Engineer: This site on a phycobilisome protein is a stretch of helices rich in leucine and phenylalanine, with charged residues scattered among them. How does a binder cover the greasy parts while accommodating the charges?

Analyst: We can examine that through substitutions in a 94-residue helical minibinder. Every structure and binding effect here is a computed prediction, not a laboratory measurement.

Engineer: The target sequence is: MNHTLLNSIRESDGRYLSDLELRPLAQFVASFDTRFKTYARLRADGETLVLNALRQLMVGSYREVVQAHGAKCRRDMLYTLECIAKAVLIDDPDGFMEEYVMWMQNITRALHKQDSAIAAYRSLQAQVLAALPEASAQLINSYLDKLIQALSDGL

The starting binder, our first incumbent, is: GSLFDEEAEKIARKLLYRLLDIAFDLAEAAGDNDERIDKIIKEIYKIAKFLIKLDVEVKDILKFMKKRLKKVKKKNPKAYKKAKKVYKKVKKMQ

Structure prediction before any mutation:
Amino acid sequence: MNHTLLNSIRESDGRYLSDLELRPLAQFVASFDTRFKTYARLRADGETLVLNALRQLMVGSYREVVQAHGAKCRRDMLYTLECIAKAVLIDDPDGFMEEYVMWMQNITRALHKQDSAIAAYRSLQAQVLAALPEASAQLINSYLDKLIQALSDGL
Amino acid sequence: GSLFDEEAEKIARKLLYRLLDIAFDLAEAAGDNDERIDKIIKEIYKIAKFLIKLDVEVKDILKFMKKRLKKVKKKNPKAYKKAKKVYKKVKKMQ
């Protein structure tokens, strides 16, 4: 379900929405099982995914950044996964972009941390692919792709 | 504390109840179209099951459906017969 359907539900009574095609309702319902499973896995495994992503980052050229700022990186990456989990459950990728990604792009650019942030989220994508079912991993990584693209645009 | 608060689940429950309400509106308006009625009834059942996955009590779902079934019975008796079968299926999930 996209932002338009959510706004229609919020702004009108049931009569207005009953004029909509059955298809948007059916699409939201059909995808719900995958979205709920993905949400549940992020809730259960999110911290492990982030810690493993940071361990992998420690192997490469960003070791010193992780050593100096690891606790902050962990908290920021966990919050990102929480934002993704919420957006996945309610099927609101536009909300994720507007409410989170734009602010992260601005903050990361101002601090000149784009390269290390991109590397961390690519490491997280690899952990997600390795640990989660393909449907859930592709869904999560589609959100991380949007964040990585926004961070890259600030370079 | 918890990585995730329950705010997302609260929103999802509200959305699913609104969709359930819309599905009953569609059932009332489906006319004599068996194929359309069957599709709508399948969606009602799926939405009810997802509310249960989000920890909504079956008794609350049944109360909502019973109220809507009274309207469907008046406006579309054919859809009512099929929707009542779903009500019974949900009742067995208690």
């Amino acid at each position: 379900m996209n932002h338009t359907l959510l706004n229609s539900i919020r702004e009108s009574d049931g009569r207005y929405l009953s004029d909509l095609e059955l298809r948007p309702l059916a699409q939201f319902v059909a995808s719900f099982d995958t979205r709920f499973k993905t949400y549940a896995r992020l809730r259960a495994d999110g911290e492990t995914l982030v810690l493993n992503a940071l361990r992998q980052l420690m192997v490469g050229s960003y070791r010193e950044v992780v050593q100096a700022h690891g606790a902050k990186c962990r908290r920021d990456m966990l919050y990102t996964l929480e934002c993704i989990a919420k957006a996945v459950l309610i099927d609101d990728p536009d909300g994720f972009m507007e409410e989170y990604v734009m602010w992260m792009q601005n903050i990361t650019r101002a601090l000149h941390k784009q390269d290390s942030a991109i590397a961390a989220y690519r490491s997280l994508q690899a952990q997600v692919l390795a640990a989660l079912p393909e449907a859930s991993a592709q869904l999560i990584n589609s959100y991380l792709d949007k964040l990585i693209q926004a961070l890259s645009d600030g370079l | 504390g918890s990585l995730f608060d329950e705010e997302a689940e609260k929103i999802a429950r509200k959305l699913l109840y609104r969709l359930l309400d819309i599905a009953f509106d569609l059932a009332e308006a489906a006319g004599d179209n068996d194929e359309r009625i069957d599709k709508i009834i399948k969606e009602i059942y799926k939405i009810a099951k997802f509310l249960i996955k989000l920890d909504v009590e079956v008794k609350d779902i049944l109360k909502f459906m019973k109220k809507r079934l009274k309207k469907v019975k008046k406006k579309n008796p054919k859809a009512y017969k099929k929707a009542k079968k779903v009500y019974k299926k949900v009742k067995k999930m208690q």

Where does the I11Y/L16K mutant stand against it in predicted binding?

Analyst: Far behind. In the incumbent's first helix, I11 rests on target I90 and L16 on target F32. The mutant has no reliable docked structure. Added bulk or a charge beside an aromatic ring could be responsible, but the two cannot be separated.

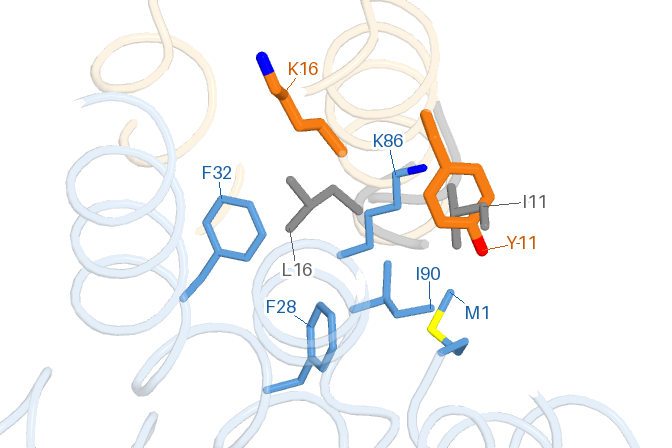
I11Y/L16K near target F32 and I90, with old side chains gray, new ones orange and target residues blue. Here and below, any dashes link polar atoms that lie close in one sampled model; the discussion ignores those that don't recur across predictions.

Engineer: Is L26M deleterious to binding?

Analyst: No, it is predicted to be neutral. Leucine at this first-helix position only grazes target L22, whereas methionine packs against it. The closer contact brings no evident benefit, so the incumbent stays.

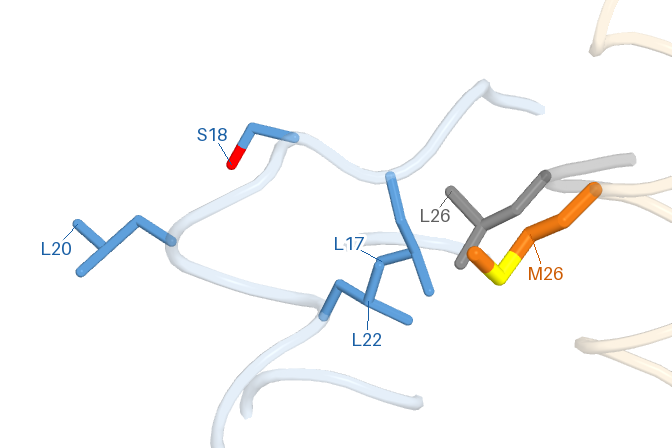
L26M near target L17 and L22.

Engineer: Suppose L15M/K53L were present. Would this be a poorer binder?

Analyst: No, a better one in the prediction, and it becomes the incumbent. Position 15 keeps target I90 and exchanges target M1 for L6 and F28. In the second helix, position 53 trades a salt bridge with target D33 for packing on target F36. Binder L26 also settles against target L22. Greater hydrophobic coverage may outweigh the lost ion pair, though neither substitution earns individual credit.

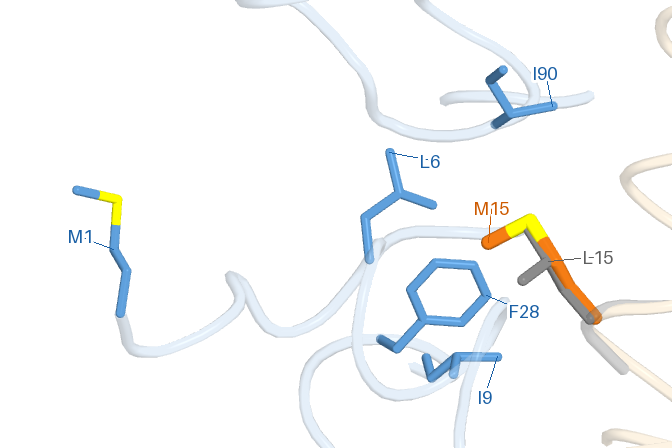
L15M near target L6, F28 and I90.

Engineer: Where does R36W/F50W stand?

Analyst: Far behind the incumbent, as modelled. In the second helix, R36 brushes target L22 and F50 lies across target V29, F32 and D33. With both tryptophans, no trustworthy arrangement emerges. One or both large rings may be hard to fit.

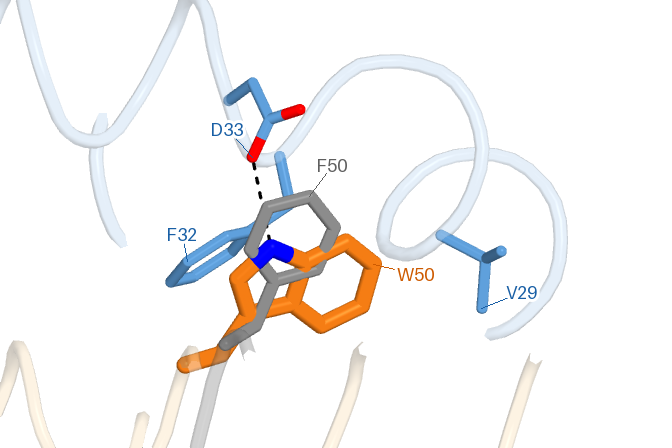
F50W near target V29, F32 and D33.

Engineer: Is E7R/L16Y deleterious?

Analyst: Yes, strongly so in the prediction. Binder E7 skims target K86, while arginine finds no lasting partner, perhaps because the charges now match. Tyrosine 16 keeps leucine's contact with target F32 and adds a hydrogen bond to target R35. That new bond does not rescue the mutant.

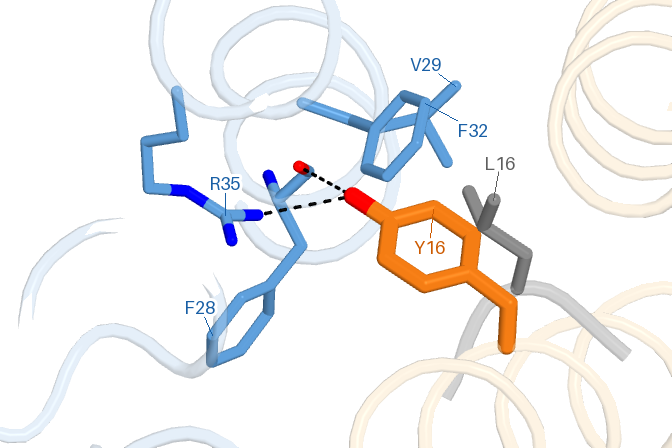
L16Y near target F32 and R35.

Engineer: Suppose L26M were added to the present incumbent. Would binding be poorer?

Analyst: Yes, poorer in the model. Leucine already packs on target L22. Methionine extends to target L17 and L25 as well, but binder I22 loses target L25. The neighbors may compete for that surface, so a wider reach need not be a gain.

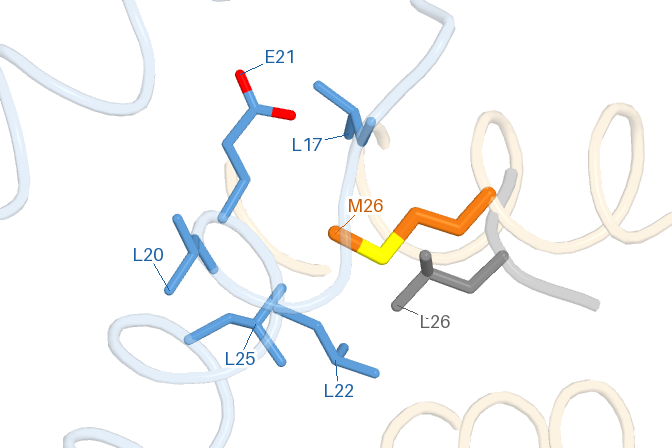
L26M near target L17, L22 and L25.

Engineer: Where does A29G/R36Y/F50Q stand?

Analyst: Level with the incumbent in predicted binding, so it is not kept. Glycine 29 just reaches target Y16, while tyrosine 36 loses arginine's faint touch on target L22. Glutamine 50 retains target F32 and hydrogen-bonds to the backbone of target V29. The binder shifts, however, detaching its I22 from target L25 and its L26 and I40 from target L22. Gains and losses may cancel.

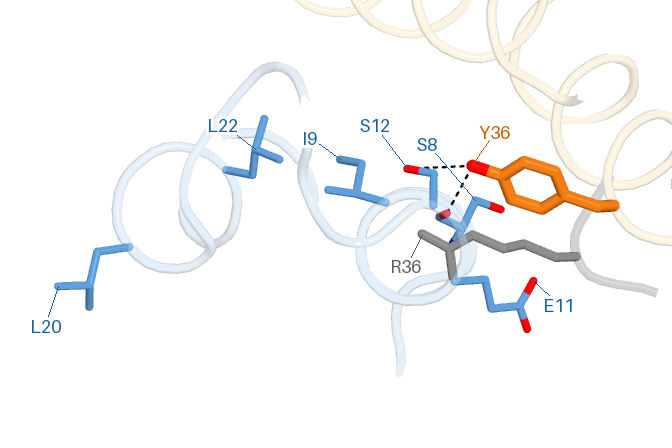
R36Y near target I9, L20 and L22.

Engineer: Is A12G/L54M deleterious?

Analyst: Yes, it is predicted to weaken binding. Methionine 54 covers target F32 and F36 as leucine does, but glycine 12 gives up most of alanine's contact with target L89. Binder E9 loses its hydrogen bond to target Y39, although binder R36 gains packing on target L22. Glycine may loosen the first helix, but its effect is not isolated.

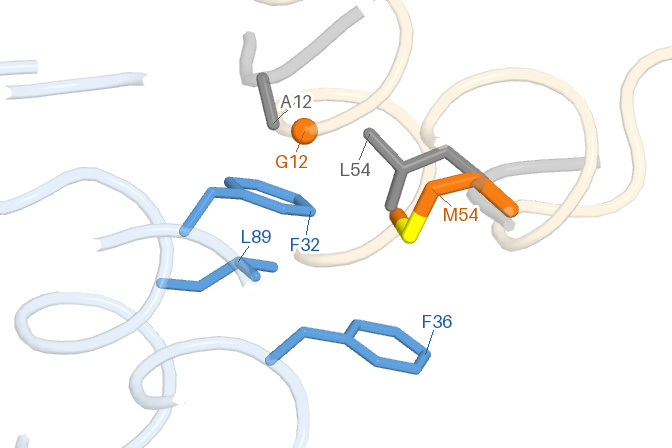
A12G/L54M near target F32, F36 and L89.

Engineer: Suppose S2E/A8R/R36Q were present. Would the binder be poorer?

Analyst: Yes, much poorer by prediction, with no dependable binding geometry. In the incumbent, S2 in the opening loop lies near target E82, A8 packs on target K86, and R36 grazes target L22. Both new charges would face like charges, which is a plausible cause.

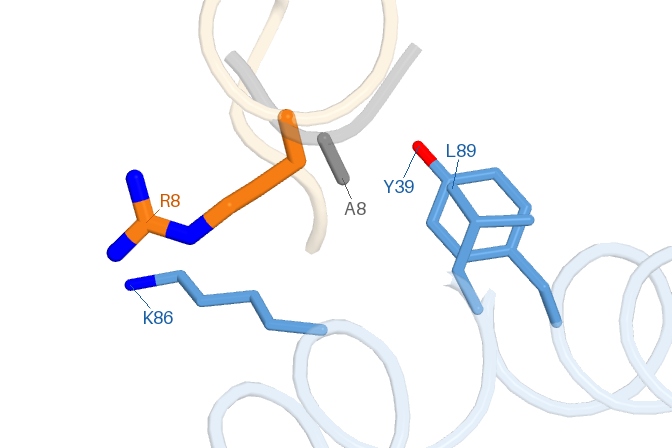
A8R near target Y39, K86 and L89.

Engineer: Where does I11A/A29G/R36Y stand?

Analyst: Ahead in the prediction, making it the new incumbent. Tyrosine 36 packs on target L22, which arginine hardly reaches, and binder A8 gains target Y39. Alanine 11 only brushes target I90, which isoleucine covers, and binder M15 loses that residue. Position 29 has no stable contact either way. A smaller residue at 11 may let the helices seat differently, but the gain belongs to the set.

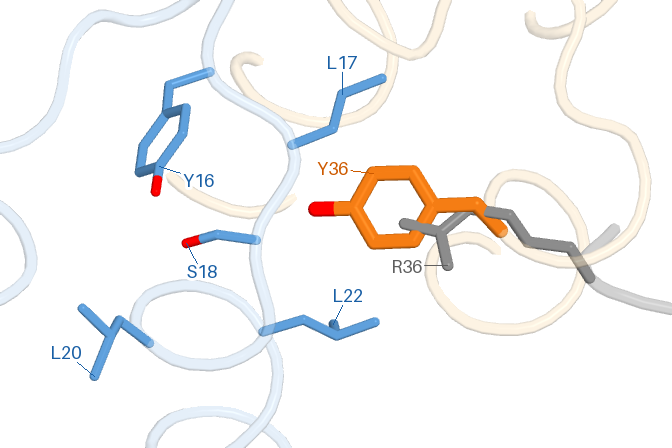
R36Y near target L17, S18 and L22.

Engineer: Is F50Q alone deleterious?

Analyst: No, it is predicted to be advantageous, and it joins the incumbent. Phenylalanine lies against target V29, F32 and D33. Glutamine keeps F32 and hydrogen-bonds to the V29 backbone, while binder K39 gains a salt bridge with target D19. An amide probably suits this border between greasy and polar surface, though the earlier combination containing it shows no net gain.

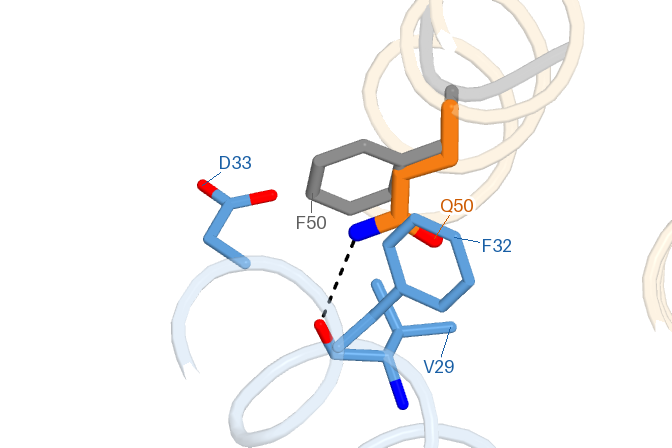
F50Q near target V29, F32 and D33.

Engineer: Suppose F4Q/E28Y/Y36I were present. Would binding suffer?

Analyst: Yes, severely, according to the model. In the opening loop, F4 nestles among target L42, R43, E82 and A85, and glutamine retains only E82. Y36 packs on target L17, S18 and L22 and bonds to the S18 backbone, whereas isoleucine merely skims target S18 and D19. Position 28 stays unengaged, and binder D5 gains target R43. Losing aromatic packing at both ends of the interface is the likely cost.

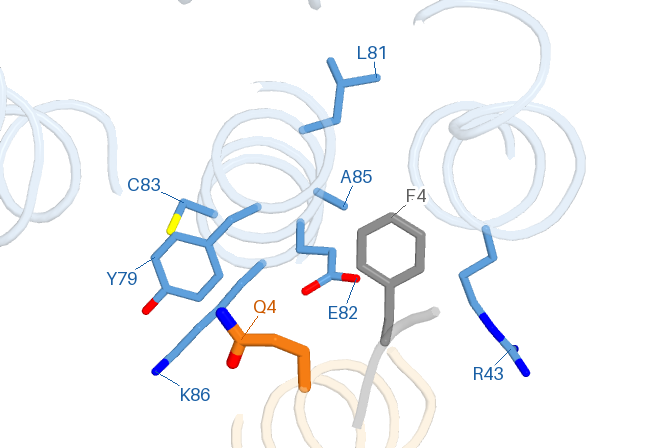
F4Q near target R43, E82 and A85.

Engineer: Where does L16Y/L53F/K75M stand?

Analyst: Far behind in predicted binding. Tyrosine 16 keeps target F28 and F32 and again bonds to target R35. Phenylalanine 53 packs on target F32, where leucine touches lightly, and position 75 in the third helix remains unengaged. Meanwhile binder F4 loses target A85, and binder K39 its bridge to target D19. Extra bulk in the middle may disturb both ends.

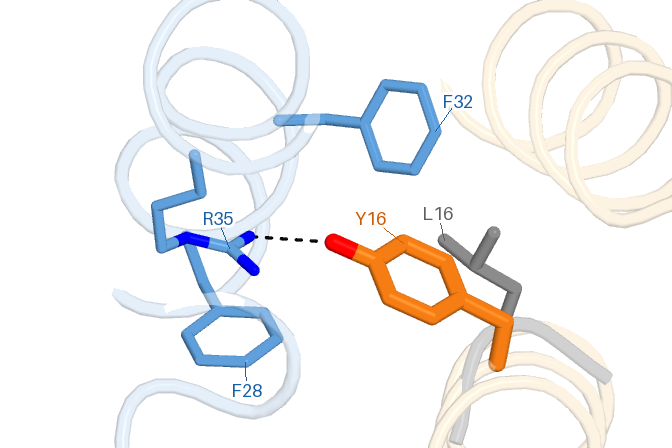
L16Y near target F28, F32 and R35.

Engineer: Is G1A deleterious?

Analyst: No, it is computed to be neutral, and the incumbent stays. Neither residue at the tip of the opening loop holds a contact with the target.

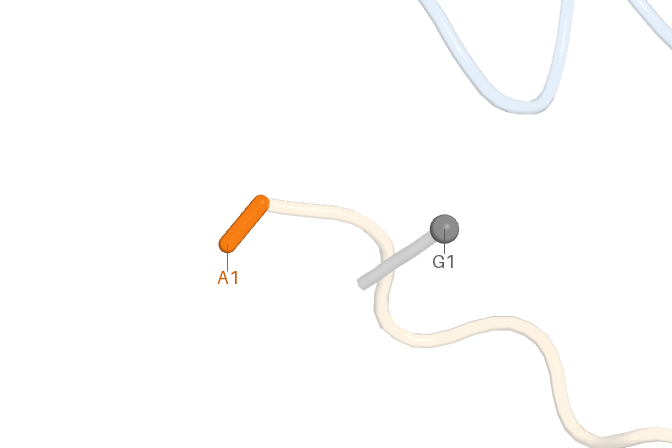
G1A, with the old binder laid onto the new pose and no target residue close enough to draw.

Engineer: Suppose M15L/L26M were present. Would this be a poorer binder?

Analyst: No, a better one as predicted, and it becomes the incumbent. Methionine 15 now rests on target L6 alone, while the restored leucine also reaches target L5, F28 and I90. Position 26 keeps target E21 and L22. Binder L19 gains target L5, and binder I22 loses target L25. Branched leucine seems to fill this patch well, but L26M has no solo test in this background.

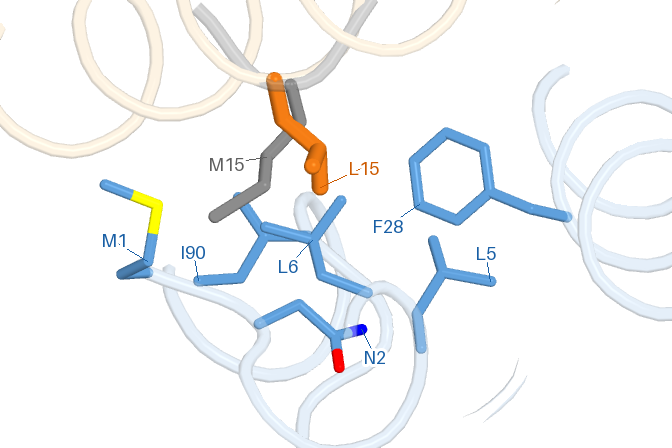
M15L near target L5, L6, F28 and I90.

Engineer: Where does L16R stand?

Analyst: Far behind, in the model. Arginine still touches target F32, but the binder shifts. Its R18 gains target I9 and its I22 and M26 gain target L20, while its F4 loses target L42, E82 and A85. This lone substitution suggests that a long, polar side chain fits badly here, consistent with the lysine and tyrosine mutants.

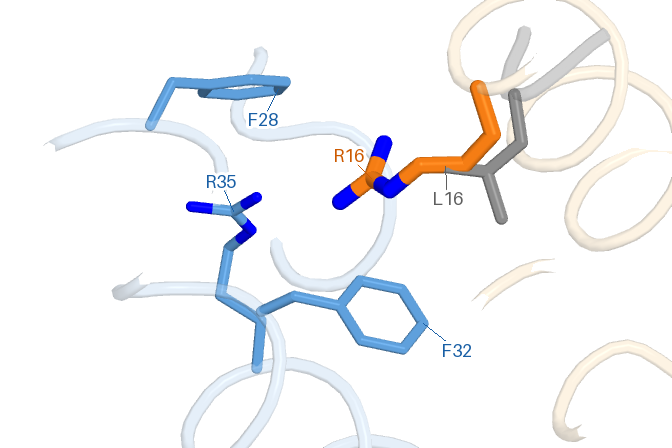
L16R near target F28, F32 and R35.

Engineer: Is A8V/K46R deleterious?

Analyst: Yes, it is predicted to be very harmful. Valine 8 keeps target Y39 and K86 and adds target L89, while arginine 46 rests on target V29 as lysine does. These contacts do not explain the loss.

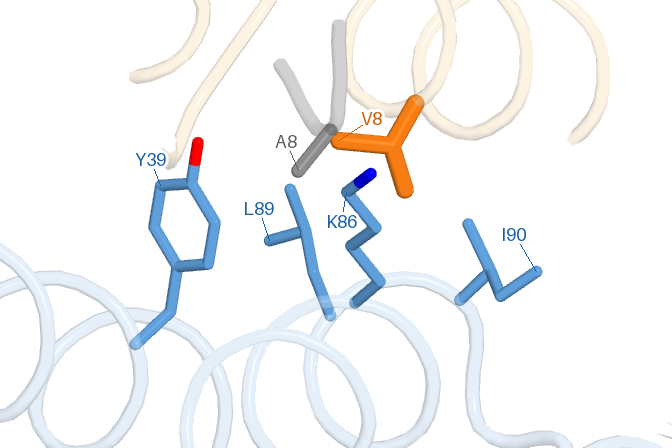
A8V near target Y39, K86 and L89.

Engineer: Which design is best overall?

Analyst: The one carrying I11A/L26M/A29G/R36Y/F50Q/K53L. It has a confidently modelled interface and is predicted to bind far better than the start.

Its sequence is: GSLFDEEAEKAARKLLYRLLDIAFDMAEGAGDNDEYIDKIIKEIYKIAKQLILLDVEVKDILKFMKKRLKKVKKKNPKAYKKAKKVYKKVKKMQ

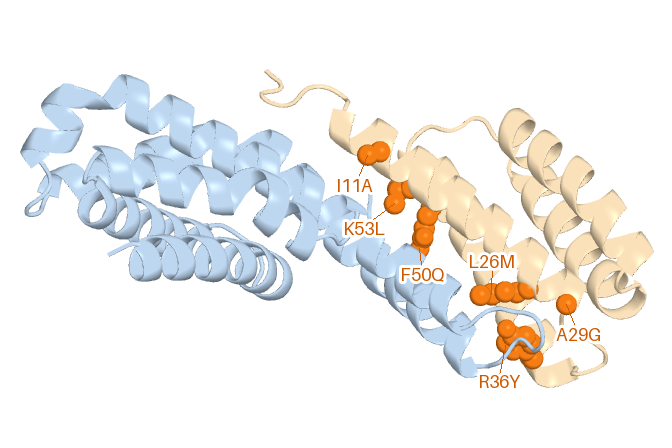
The final complex, with the target pale blue, the binder pale orange and side chains that differ from the start as orange spheres.

Engineer: What does this target want from a binder?

Analyst: The predictions favor a hydrophobic middle, with binder leucines at 15, 16, 19, 53 and 54 covering the surface around target F28, F32 and F36. They favor aromatics at the ends, with binder F4 by target L42 and A85 and binder Y36 by target L17 and L22. Alanines at binder 8, 11 and 12 appear to suit the close approach to target K86, L89 and I90. Polar binder residues fit where they have partners: Q50 with the target V29 backbone, E9 with target Y39 and R43, and K39 with target D19.

The clearest thing to avoid is arginine at binder 16, and probably lysine or tyrosine there too. Judging only from combined substitutions, the predictions also discourage enlarging binder 8, putting glycine at 12, pairing tryptophans at 36 and 50, or stripping the aromatics from 4 and 36.